A surface made largely of loops and small residues gives a binder little to bury. At this site on a bacterial cytokinin riboside 5'-monophosphate phosphoribohydrolase, glycines and alanines leave backbone exposed among charged side chains, so a partner has to combine close packing with well-placed polar groups.

Target sequence: MTTSINAVAVFCGASHGGRPEYAAGAFELGTEIARRGMTLVYGGGRAGLMGAVADAALGAGGRVIGVITTLLKDRELGHTGIHELRVVETMHERKMMMADLADAFISLPGGLGTLDEMFEILAWAQLGIHTKPVGLLNTARYYDALWAFLDHIEREKFLRLNHRTEIVFEEKVGLLLDKLAAVAPGGARFPA

Starting binder, 85 residues: MSRRERRRRRRREEEEDDEFLEYLEFLLEQTKETLELFLEYKRENGGDDEPAARAVIARMRNDIKLFERLIRKYERRRRRYRRRR

In silico complex, binder last:
Amino acid sequence: MTTSINAVAVFCGASHGGRPEYAAGAFELGTEIARRGMTLVYGGGRAGLMGAVADAALGAGGRVIGVITTLLKDRELGHTGIHELRVVETMHERKMMMADLADAFISLPGGLGTLDEMFEILAWAQLGIHTKPVGLLNTARYYDALWAFLDHIEREKFLRLNHRTEIVFEEKVGLLLDKLAAVAPGGARFPA
Amino acid sequence: MSRRERRRRRRREEEEDDEFLEYLEFLLEQTKETLELFLEYKRENGGDDEPAARAVIARMRNDIKLFERLIRKYERRRRRYRRRR
């Protein structure tokens, strides 16, 4: 048996969104990441989908690393129950540290902050900065419109990535994680 | 250090606090709506006793309490800025 993912970064926000399924999906993802022995890396927040995914991973006995800015921590938005909360000064540093800590990325349904994180990771992959797998958890078909737009970008010759083969796009948490593991490069980042 | 620099810094802080207050109000309203939808969905499907459902409900309720507290905090800060005018 070969596992190629020891840590997964999850992009999500402090909002629960407009459908109850989003929180349920976040909770299921956090639970399953922990059950598979993976570390959850996330934005460090206590509210919304961030809180849901982190609470679930903790409840399932998993390790959770949060990365939060000084501003958000000072505003009392940081999670107080997670194993490790790393504080950085800027949103750019937050994104960089999350990316450095993780072997794979998953975007939950979310707004502009979540999409900003997702698109930056995809742009980095296109530029060859990393080769880590990226997935979209398509809870309640949230990302169907985005996927159709990626098809449009491809048709207009602005997309160099083959998103259909290089981005894992699934509604089911288990299948999403299975597919991410199947395309990930082998080997752990560090034993410690 | 300068009087002009202190006025600009304070004005920026007021604007940042006002933006954060608006964001907190948005989050509070949305979380209340989502909690209501979640409770209705589970009631109709008979599943609100599940441990996962209970955890999600608890998270949403805790979020509401947090947002209400923070809104009160930042409303007090906004009143202090206005008294210094």

The binder laid two helices across the site. The first ran past the target's R75, L77, A14–G17 loop and P20, while the second met its F27, D55, R46–G48 loop and E76. All structures and binding outcomes here were estimated by computation, and none was measured.

## Design 1

The binder edits E16T and L66Q lowered predicted affinity. E16 had hydrogen-bonded through backbone to the target's R75, which threonine only grazed. Glutamine kept leucine's contact with the target's R46 and added a hydrogen bond, but the pair was still a net loss.

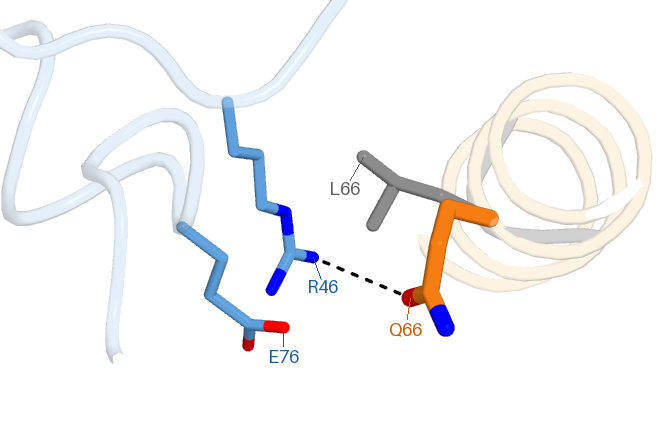
L66Q beside target R46 and E76, with the old side chain gray, the new one orange and target residues blue. These views use one predicted model apiece and draw its polar contacts as dashes; the text goes by what most predictions agree on, which may be fewer bonds.

## Design 2

With L27F and M60K, predicted affinity was much lower. The larger ring at binder position 27 left the target's S15 for A47 and L77, keeping A14. Lysine abandoned methionine's contact with target H16 for the R46 backbone and a salt bridge to D55. The binder shifted, loosening its first helix from target G17 and P20, which may have outweighed the new contacts.

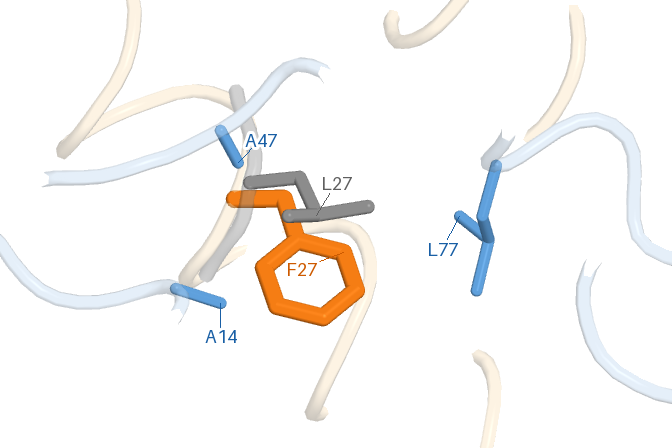
L27F with target A14, A47 and L77, the old binder laid onto the new pose.

## Design 3

Predicted affinity fell with E16Y and F38W. Tyrosine lost the bond to the target's R75, and tryptophan lay against target F27 instead of P20. Both ends of the first helix had thus given up an original contact.

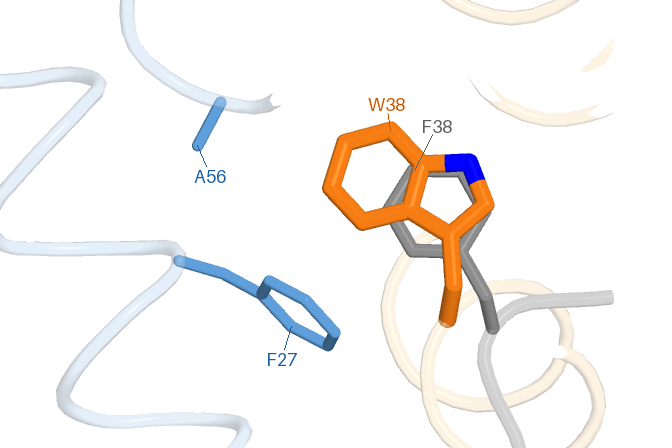
F38W with target F27 and A56, the old binder laid onto the new pose.

## Design 4

E16Q and Y74M gave lower predicted affinity. Even glutamine, close to glutamate in shape, let go of the target's R75, as did methionine where tyrosine had brushed it. Binder position 16 may have needed its negative charge to stay near that arginine.

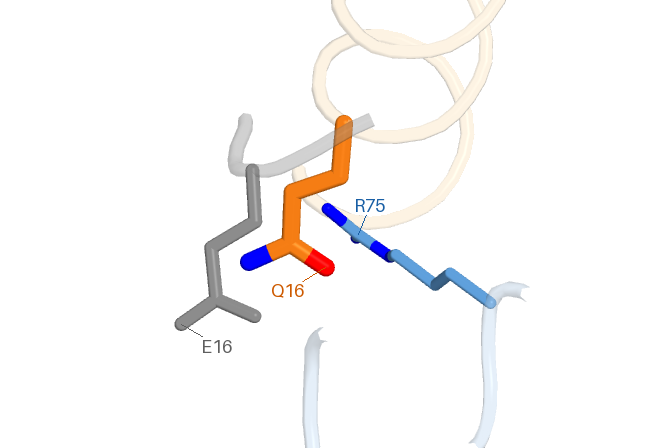
E16Q near target R75.

## Design 5

R59D with K65D reduced predicted affinity. The binder's R59 had bonded to the target's R46 backbone, rested on G51 and formed a salt bridge with D55. Aspartate replaced all this with a like charge against D55, the likelier cause, since binder position 65 stayed clear of the target.

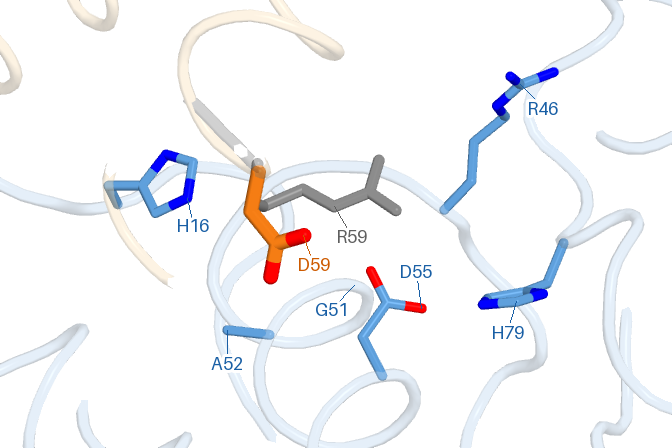
R59D among target H16, R46, G51, A52, D55 and H79.

## Design 6

For L66E and Y74S, predicted affinity was lower. Glutamate turned a packing contact with the target's R46 into a salt bridge, while serine lost the light touch on target R75. An exposed ion pair competes with water, so this one may have been worth little.

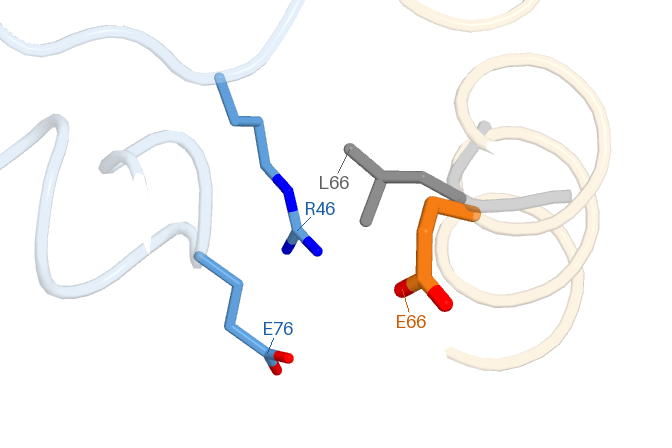
L66E beside target R46 and E76.

## Design 7

F20N and R69K made predicted affinity much lower. No reliable bound arrangement emerged, so the new contacts could not be read. Previously, the binder's F20 had covered target R75 and L77, and its R69 had paired with target E76. Lysine preserved the charge, whereas asparagine removed a broad nonpolar face, making F20N the stronger suspect.

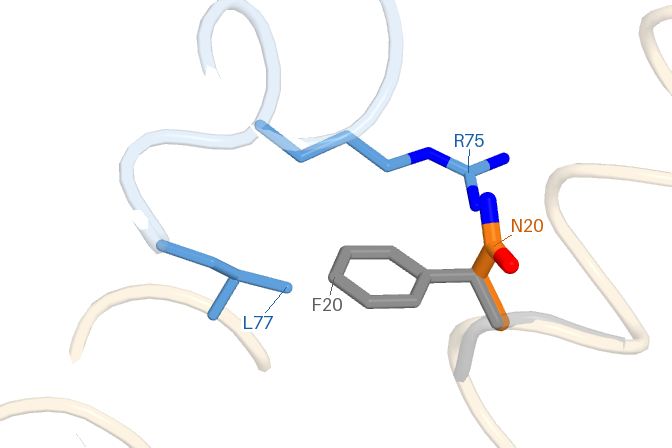
F20N with target R75 and L77, the variant laid onto the earlier design's pose.

## Design 8

Predicted affinity dropped with R59K and M60P. Lysine still reached the target's G51 and R46 backbone and now touched H16, but missed the salt bridge to D55. Proline retained contact with target H16, though it lacks the amide hydrogen a helix needs and may have strained this one.

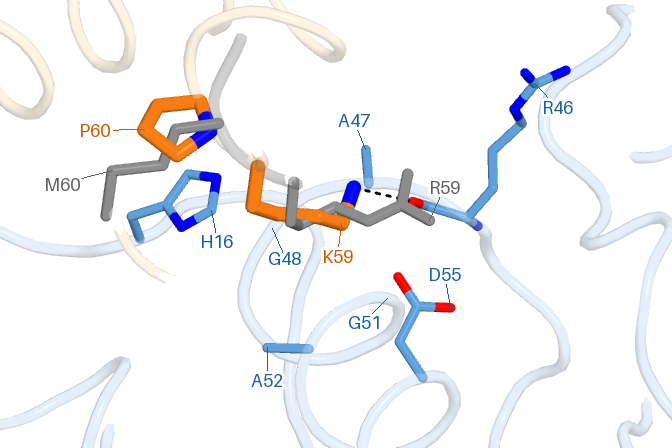
R59K and M60P among target H16, R46, A47, G48, G51, A52 and D55.

## Design 9

T34A and R59H raised predicted affinity. Histidine settled against the target's H16, G51 and A52, hydrogen-bonding to H16, D55 and the backbone of G48 and A52. A compact ring that can both donate and accept hydrogen bonds plausibly suited this backbone-rich hollow. Alanine still touched target H16 but lost threonine's bond to G17, and the binder's Q30 and D63 lost their bonds to target S15 and H16, respectively. The edits were not tested separately, and both were carried forward in the best design so far.

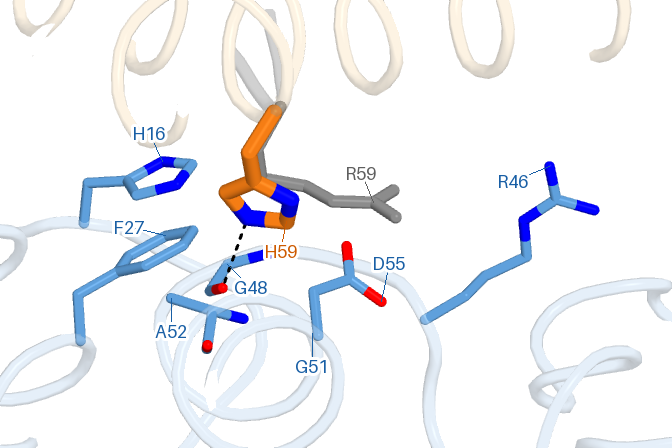
R59H among target H16, F27, R46, G48, G51, A52 and D55.

## Design 10

L37A and D63E left predicted affinity about the same. Binder position 37 had been marginal to the interface. The longer acid kept its hold on target A47 and G48 and reached H16, but the binder's H59 lost H16, suggesting an even exchange.

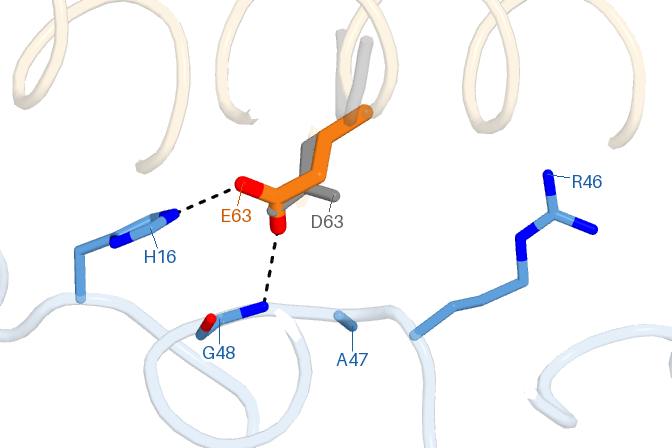
D63E with target H16, R46, A47 and G48.

## Design 11

With Y41K and D63Q, predicted affinity was lower. Lysine stayed against the target's P20 and gained a salt bridge to E21, while glutamine kept aspartate's contacts and added a bond to the target's R46 backbone. The binder's H59 lost its bond to target A52, but the contacts did not clearly explain the decline.

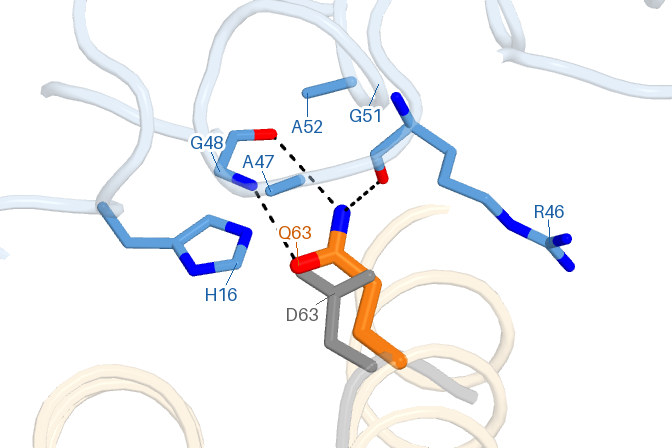
D63Q with target H16, R46, A47, G48, G51 and A52.

## Design 12

Predicted affinity fell sharply with F20L and F67Y. Leucine touched the target's R75 but no longer L77, whereas tyrosine kept phenylalanine's contact with target A47. The binder's H59 and D63 even gained contacts, so the missing ring at position 20 seemed the likelier cause.

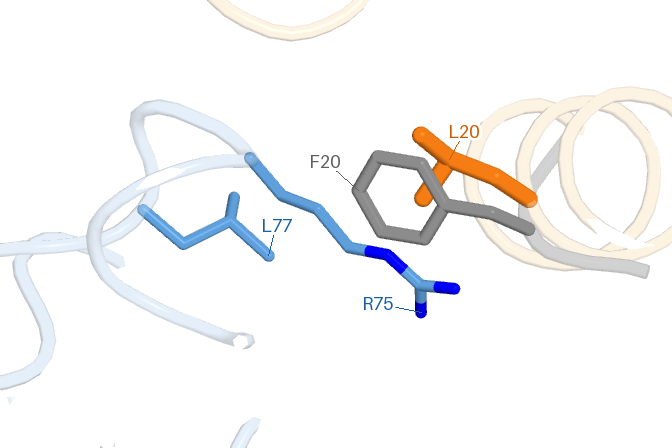
F20L with target R75 and L77.

## Design 13

L66Q and F67E made no real difference to predicted affinity. Glutamine stayed against the target's R46, and glutamate lost contact with target A47. The binder's F67 therefore looked dispensable, and tolerance of L66Q here hinted that E16T had been the costly edit in design 1.

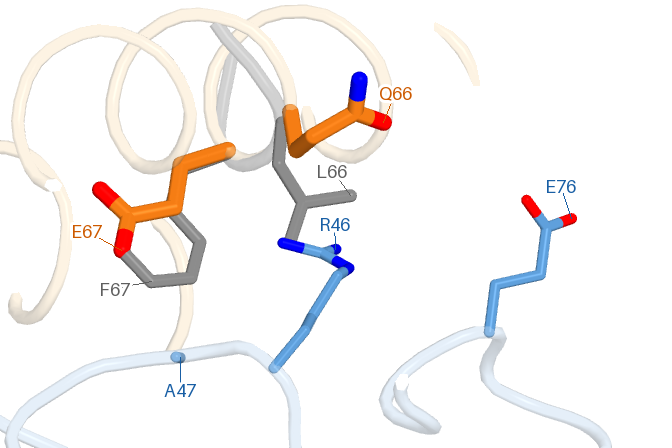
L66Q and F67E near target R46, A47 and E76.

## Design 14

L27Q with F67Y gave higher predicted affinity. Glutamine exchanged leucine's contact with the target's A14 for a hydrogen bond to S15, a sensible match for an exposed hydroxyl. Tyrosine only skimmed target A14 and A47. Meanwhile the binder's H59 reached target A47, and its D63 regained the bond to target H16. Those gains had also accompanied F67Y in design 12, so either edit could have helped. Both joined the best design so far.

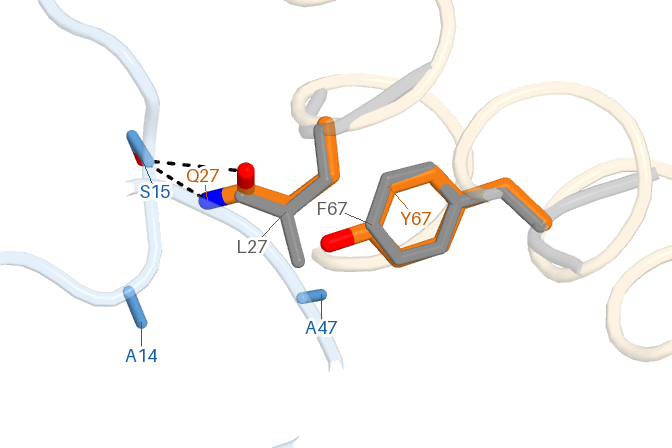
L27Q and F67Y near target A14, S15 and A47.

## Design 15

V56A and R69Y lowered predicted affinity. Alanine still met the target's F27, although the binder's A52 no longer did. Tyrosine escaped arginine's like-charge approach to target R46, but reduced the salt bridge with E76 to a neutral hydrogen bond and packing.

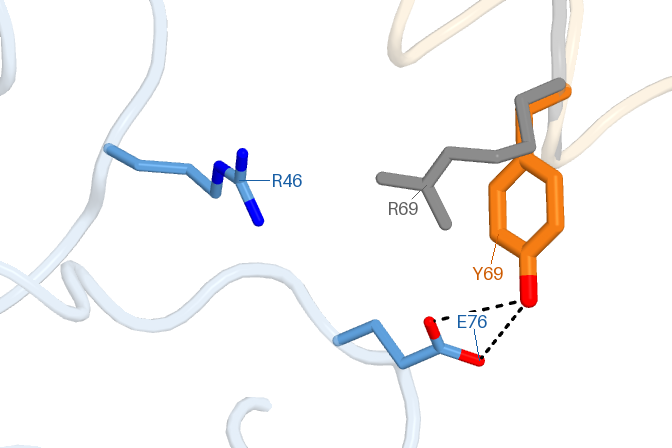
R69Y beside target R46 and E76.

## Design 16

Predicted affinity was essentially unchanged by L39K and V56A. Binder position 39 remained outside the interface. The binder's A52 again left target F27, but its H59 now reached that ring and its F38 touched target A23 and A24. With V56A tolerated here, R69Y became the more probable liability in design 15.

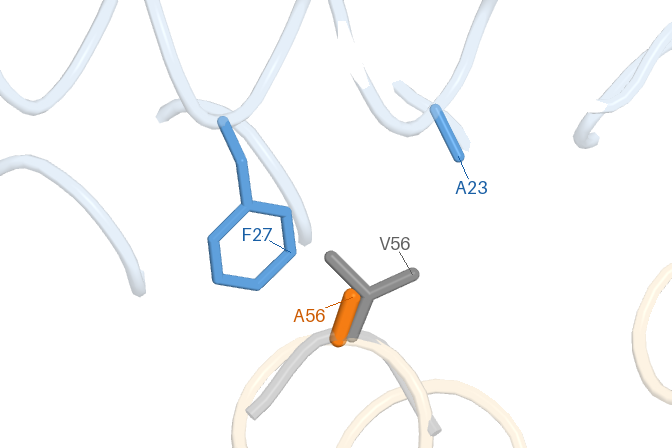
V56A near target A23 and F27.

## Design 17

With L24A and R69Y, predicted affinity was much lower. Tyrosine lost the target's E76 altogether. Binder position 24 touched the target neither before nor after, yet nearby F20 slid from target L77 toward D74, and binder H59 lost target A47 and A52 contacts. L24 may have braced the binder itself, though the edits were not separated.

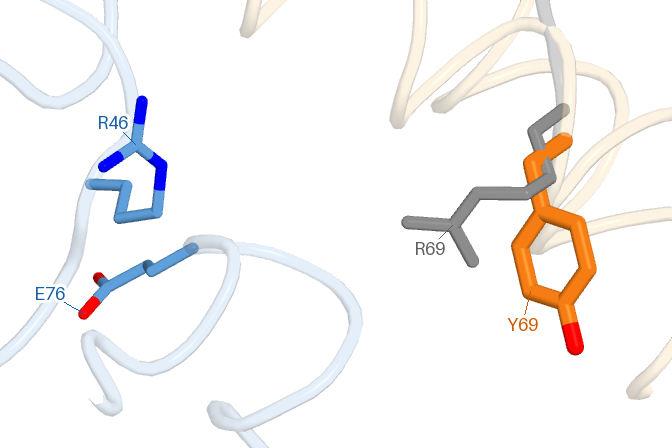
R69Y with target R46 and E76.

## What the predictions favor

Design 14 was the best overall, carrying L27Q, T34A, R59H and F67Y. Its predicted affinity was much higher than at the start, and its interface was modelled with confidence.

Final binder: MSRRERRRRRRREEEEDDEFLEYLEFQLEQTKEALELFLEYKRENGGDDEPAARAVIAHMRNDIKLYERLIRKYERRRRRYRRRR

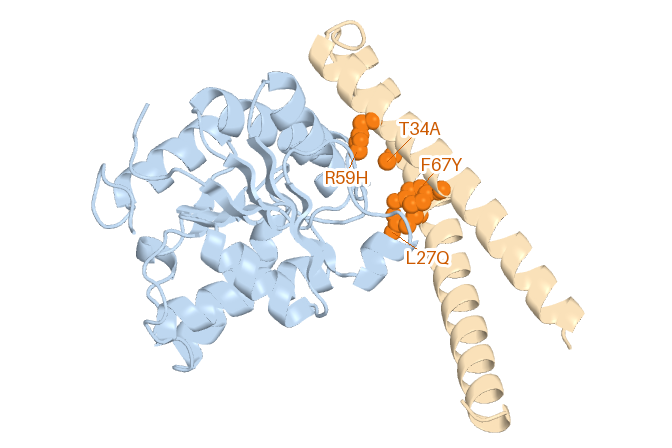
The final complex, with the target pale blue, the binder pale orange and side chains that differ from the start as orange spheres.

At the centre, the predictions favored compact polar groups: binder H59 among target H16, G48, A52 and D55, with an acid at 63 bonding to H16 and the G48 backbone. On the first helix, they favored glutamine at 27 for target S15 and a small residue at 34 against H16. Because edits came in pairs, these individual roles remain inferences.

Around that centre, the favored binder kept F20 across target R75 and L77, F38 and Y41 against P20, M60 against H16, and small nonpolar residues at 52, 55 and 56 against F27. Its R69 and K73 supplied positive charge for target E76. Binder positions 37, 39, 56, 66 and 67 allowed some change.

The predictions argued against removing the ring at binder position 20, replacing E16 or R69, putting an acid at 59 opposite target D55, or placing proline within the second helix. New hydrogen bonds and salt bridges often failed to raise predicted affinity when established contacts were lost alongside them.